Mutations in a minibinder against inositol-phosphate phosphatase

The target was an inositol-phosphate phosphatase from a jawed vertebrate, possibly a single domain of it: MSIIGVKALEAWAMVHGGSNVSVRKSYNKKNPKVIISRSHTGTGKAFAQKVFGNDSDIIEAGGAGYKVLSLLDIPDDKQPDHADVYLHVTDIKKWDICAGNALLEALGGQITTLKGNTINYSNTELSEDGLLASIGMPHKELLDKLPDLKSMKTR

The starting design was an 88-residue minibinder: GSKEAKKKLKEVLKEAEKIRKKAGMSKKKLKEIIKIRIKYLESGGGESLDKEISKIPKTLNPKQKEAFYKIFAYFFFFFFYLKLNSNN

The site included a largely nonpolar stretch of the target from Ala8 to Val15, a patch around Trp95, Asp96 and Cys98, and a loop beginning at Tyr121. Binder helix 4 spanned all three, while helix 1 met target Met14 and Val15, helix 2 reached Asp96, and helix 3 lay against Trp95. Every structure and outcome here reflects how a computational model saw the interface, and none was measured in a laboratory. Each step began from the best design so far, called the parent sequence.

The first step combined K8F and F76Y, and predicted affinity was higher. In binder helix 1, Lys8 had touched target Val15 and hydrogen-bonded to the backbone of Met14 and Val15. Phe8 instead rested on Ala11 and Val15, a nonpolar surface that plausibly suits a ring. In helix 4, Tyr76 kept the contact with target Ala99 but not Gly65. Elsewhere, binder Glu66 gained a backbone hydrogen bond with target Tyr121, and binder Asp50 lost its salt bridge to target Lys93. Neither mutation can be credited alone, and both entered the parent sequence.

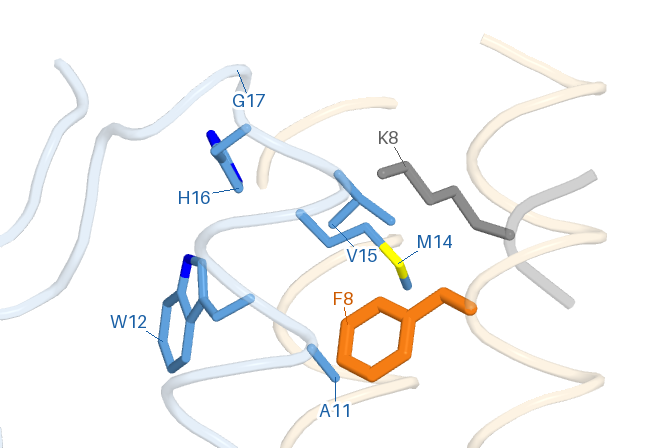
K8F near target Ala11, Met14 and Val15, with the old side chain in gray, the new one in orange and target residues in blue. Each close-up shows one of several predicted models, with close polar atoms joined by dashes; the discussion ignores those that don't recur across predictions.

Y69L, in helix 4, gave a far poorer predicted binder. Binder Tyr69 had nestled among target Lys94, Trp95, Cys98 and Tyr121, and with leucine the binder could not be placed reliably. Leucine is hydrophobic but shorter and not flat, which suggests that this spot needs the reach and shape of the ring.

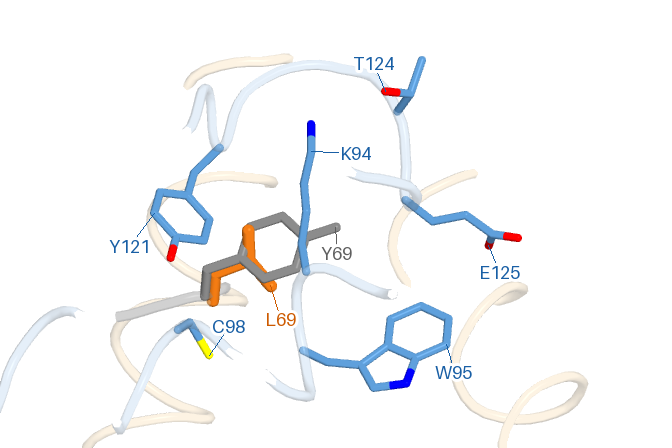
Y69L among target Lys94, Trp95, Cys98 and Tyr121.

With Y40N and F72V together, predicted affinity was much lower. Tyr40 in binder helix 2 had hydrogen-bonded to target Asp96, and Phe72 in helix 4 had covered target Trp95 and Cys98. The variant had no dependable binding geometry. Shrinking both side chains may have left this patch unsupported, though their effects cannot be separated.

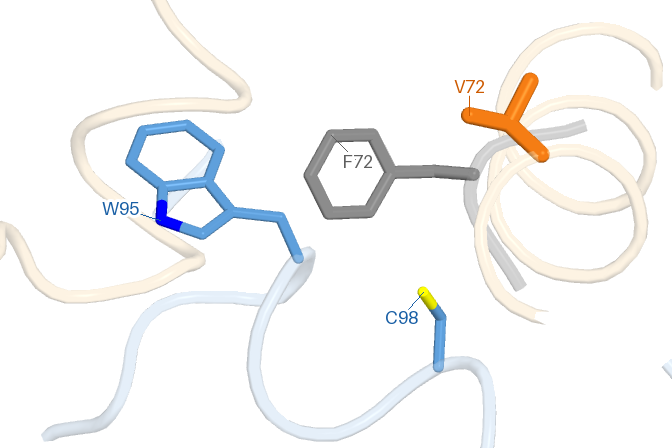
F72V beside target Trp95 and Cys98, with the variant laid onto the parent's pose.

The next step paired F72M with F77R and lowered predicted affinity sharply. Binder Met72 only grazed target Trp95 and Cys98. Binder Phe77 had sat against target Ala8, Trp12 and Leu103, whereas Arg77 found no lasting partner. The binder shifted, and its Phe8 and Glu15 lost contacts too. A charge facing that nonpolar surface is a likely cause, but losing the ring at position 72 may have contributed.

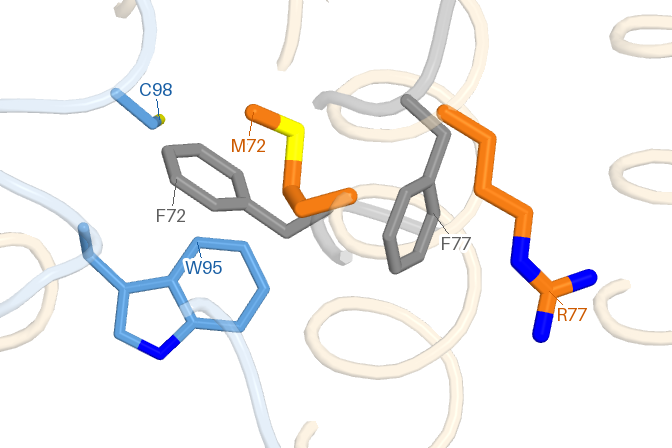
F77R and F72M with target Trp95 and Cys98, the parent laid onto the variant's pose.

F72V with K83Q made a much poorer predicted binder. Binder Val72 still touched target Trp95 and Cys98, while position 83 gave up only a marginal contact with target Lys78. Binder Asn85 gained a hydrogen bond to target His16, but the one from binder Tyr40 to target Asp96 disappeared. Valine may fill the space too sparsely despite touching the same residues, although it was never tried alone.

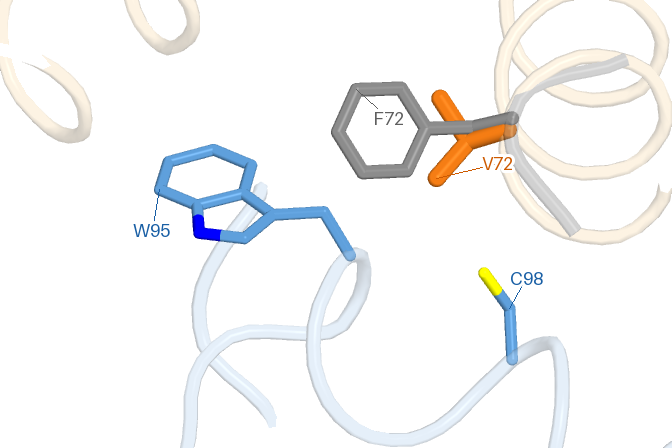
F72V next to target Trp95 and Cys98.

After S54Y, in helix 3, predicted affinity was far lower. Binder Ser54 had touched target Trp95, and tyrosine kept that contact while reaching Glu125. Binder Asp50 also regained its salt bridge to target Lys93, though binder Tyr74 lost a hydrogen bond to the backbone of target Lys7. These contacts do not explain so large a drop.

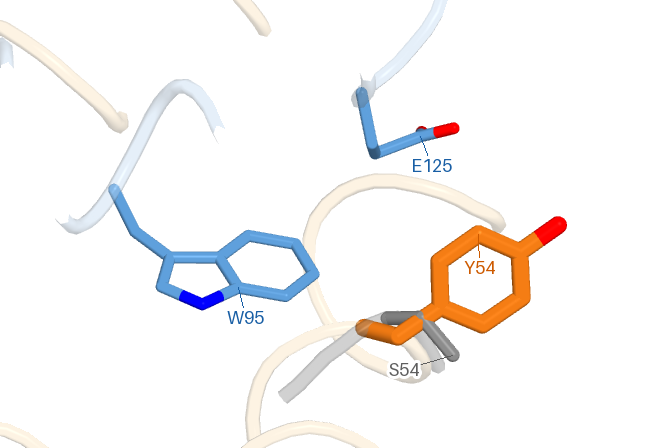
S54Y with target Trp95 and Glu125.

Y81K left predicted affinity about the same and was not kept. Late in binder helix 4, Tyr81 had leaned on target Val15 and His16. Lysine retained only His16, and binder Lys70 picked up a contact with target Ile4. The ring at position 81 therefore seemed dispensable.

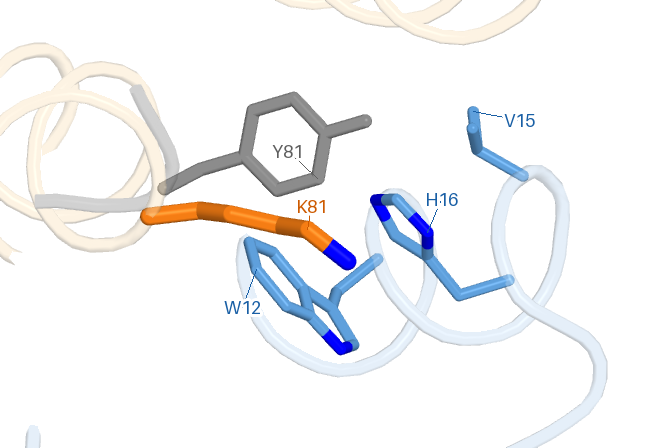
Y81K near target Trp12, Val15 and His16.

The combination of E4Q and Y69N was a far poorer predicted binder. Binder Glu4 had only brushed target Val15, whereas Tyr69 had been surrounded by target Lys94, Trp95, Cys98 and Tyr121. No trustworthy placement emerged. Given the result with leucine, losing the tyrosine is the likelier cause, since small, polar asparagine would cover little of that surface.

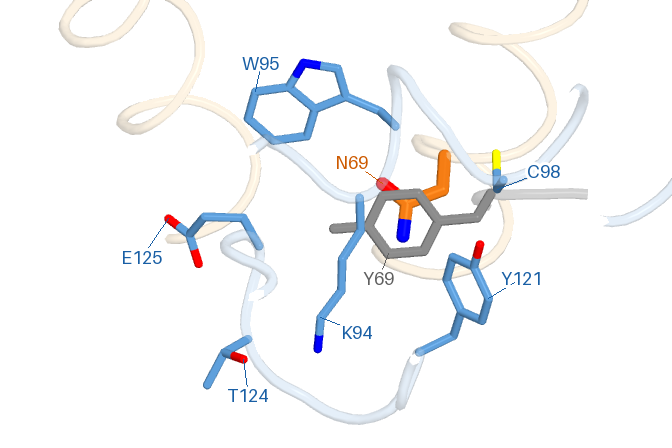
Y69N among target Lys94, Trp95, Cys98 and Tyr121.

E11L and K65H came next, and predicted affinity was much lower. In binder helix 1, Leu11 added target Ala11 to the Met14 contact that glutamate had made. In helix 4, His65 kept the lysine's contacts with target Ser122 and Asn123, added Thr124 and hydrogen-bonded to the Asn123 backbone. Binder Glu66 lost touch with target Ser122, but the changes were mostly gains and leave the result unexplained.

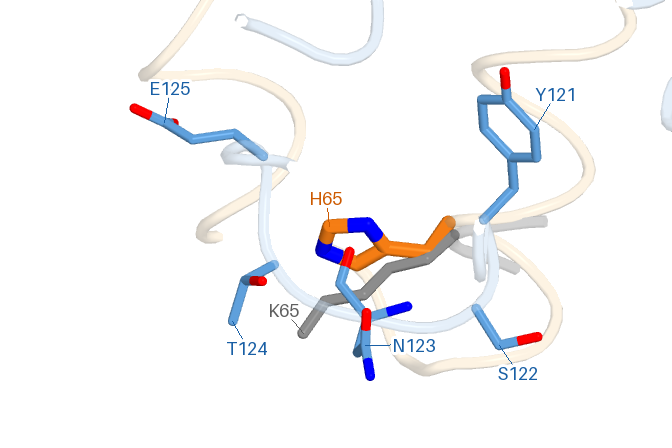
K65H along the target loop from Tyr121 to Glu125.

Y40R with S54V produced a far poorer predicted binder. In the parent sequence, Tyr40 had hydrogen-bonded to target Asp96 and Ser54 had touched target Trp95. The variant's position was too uncertain to assign new contacts. Arginine can pair with aspartate in principle, but its shape, or the branched valine beside Trp95, may have fitted badly.

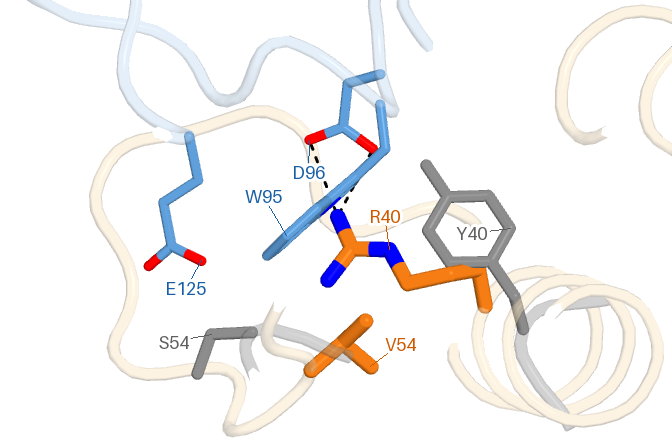
Y40R and S54V with target Trp95, Asp96 and Glu125.

With E15N and Y40K, predicted affinity was essentially unchanged. Binder Lys40 replaced the tyrosine's hydrogen bond to target Asp96 with a salt bridge. Meanwhile, binder Glu15 had formed a salt bridge with target Lys7, which Asn15 scarcely reached. The gain may have offset the loss, or both may have mattered little. The parent sequence stayed as it was.

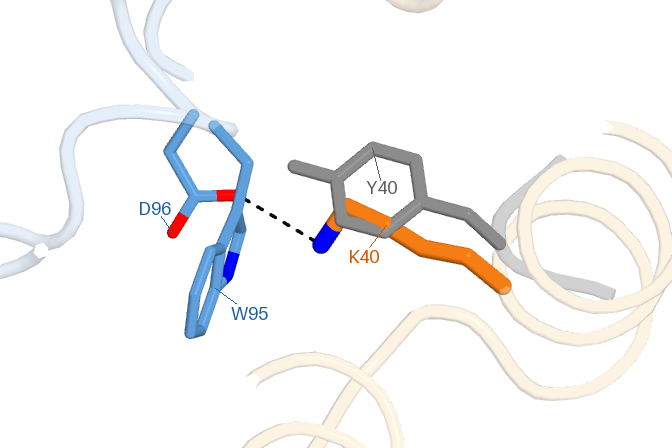
Y40K beside target Trp95 and Asp96.

P57H, in helix 3, gave a better predicted binder. Binder Pro57 had made only glancing contact with target Trp95, whereas histidine lay against Thr124 and Glu125 in the target loop. Binder Ser54 traded its Trp95 contact for a hydrogen bond to target Glu125, and binder Lys65 bonded to the backbone of target Asn123. Binder Phe68 came onto target Trp95, while binder Phe72 left target Cys98. The benefit may have come from engaging the loop, from removing a proline within a helix, or from both. P57H joined the parent sequence.

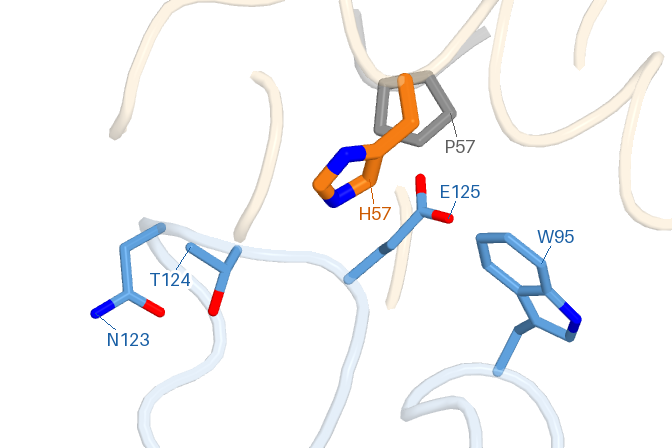
P57H near target Trp95, Asn123, Thr124 and Glu125.

K65R and S86D together made little difference to predicted affinity, and neither was retained. Binder Arg65 reproduced the lysine's contacts with target Ser122 and Asn123, including the backbone hydrogen bond, as a similarly long, positive side chain might. Position 86, in the binder's tail, remained at the fringe of target Lys78.

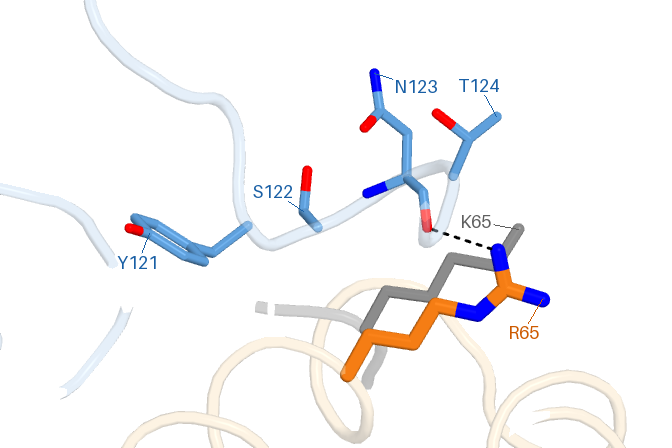
K65R along the target loop from Tyr121 to Thr124.

L84W yielded a comparable predicted binder and was not carried forward. Near the end of binder helix 4, Leu84 had touched target Pro75 and Lys78. Tryptophan kept Lys78 and exchanged Pro75 for His16 and Ile74, so this edge apparently had room for a large ring without rewarding it.

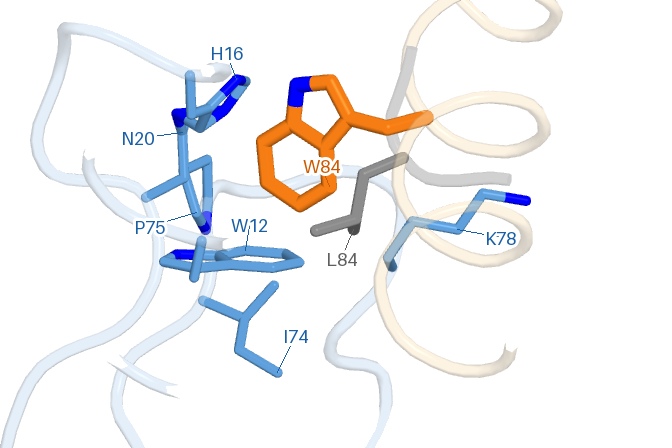
L84W near target His16, Ile74, Pro75 and Lys78.

For A16I with E42L, predicted affinity held about level, and the parent sequence was kept. These positions, in binder helices 1 and 2, made no persistent contact with the target before or after, so the added hydrophobic surface presumably had nothing on the target to meet.

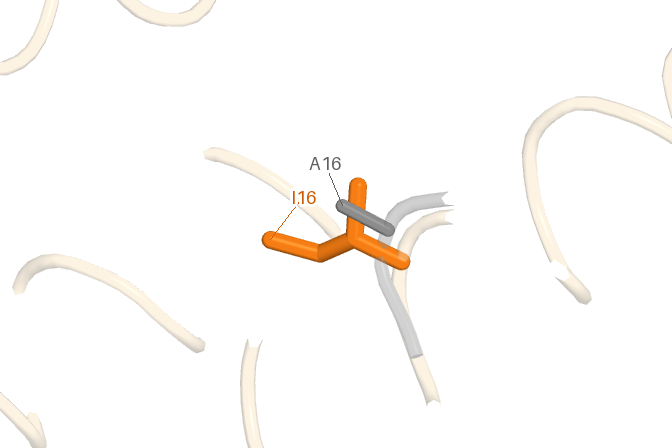
A16I in the binder, with no target residue close enough to draw.

The best design carried K8F, F76Y and P57H. It was a far better predicted binder than the starting design, and its interface was modelled with confidence.

Its sequence was: GSKEAKKFLKEVLKEAEKIRKKAGMSKKKLKEIIKIRIKYLESGGGESLDKEISKIHKTLNPKQKEAFYKIFAYFYFFFFYLKLNSNN

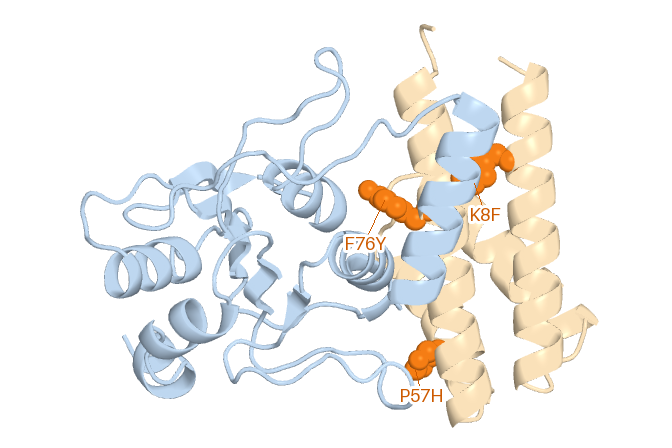
The whole final complex, with the target in pale blue, the binder in pale orange and the side chains that differ from the start as orange spheres.

The predictions favor a binder that surrounds target Trp95 and its neighbors with large, mostly aromatic side chains. The clearest case was binder Tyr69, where leucine alone was enough to unsettle the modelled complex. Binder Phe72 on target Trp95, and binder Phe77 on target Ala99, Ala102 and Leu103, also look worth keeping, although they were changed only in paired mutations. Binder position 40 appears to need a partner for target Asp96: tyrosine served and lysine was tolerated, while pairs containing asparagine or arginine fared much worse.

Around that core, the predictions favor binder Phe8 on the target's Ala11, Trp12 and Val15, together with binder Tyr76 on target Ala99. At the target loop they favor histidine at binder position 57, a small serine at 54, and lysine or arginine at 65. Binder positions 16, 42, 81, 84 and 86 tolerated the substitutions tried. The predictions argue against shrinking the central rings, putting a charge at 77 or tyrosine at 54, and combining Leu11 with His65. The last two added contacts while predicted affinity fell steeply, so extra contacts alone are a poor reason to keep a mutation.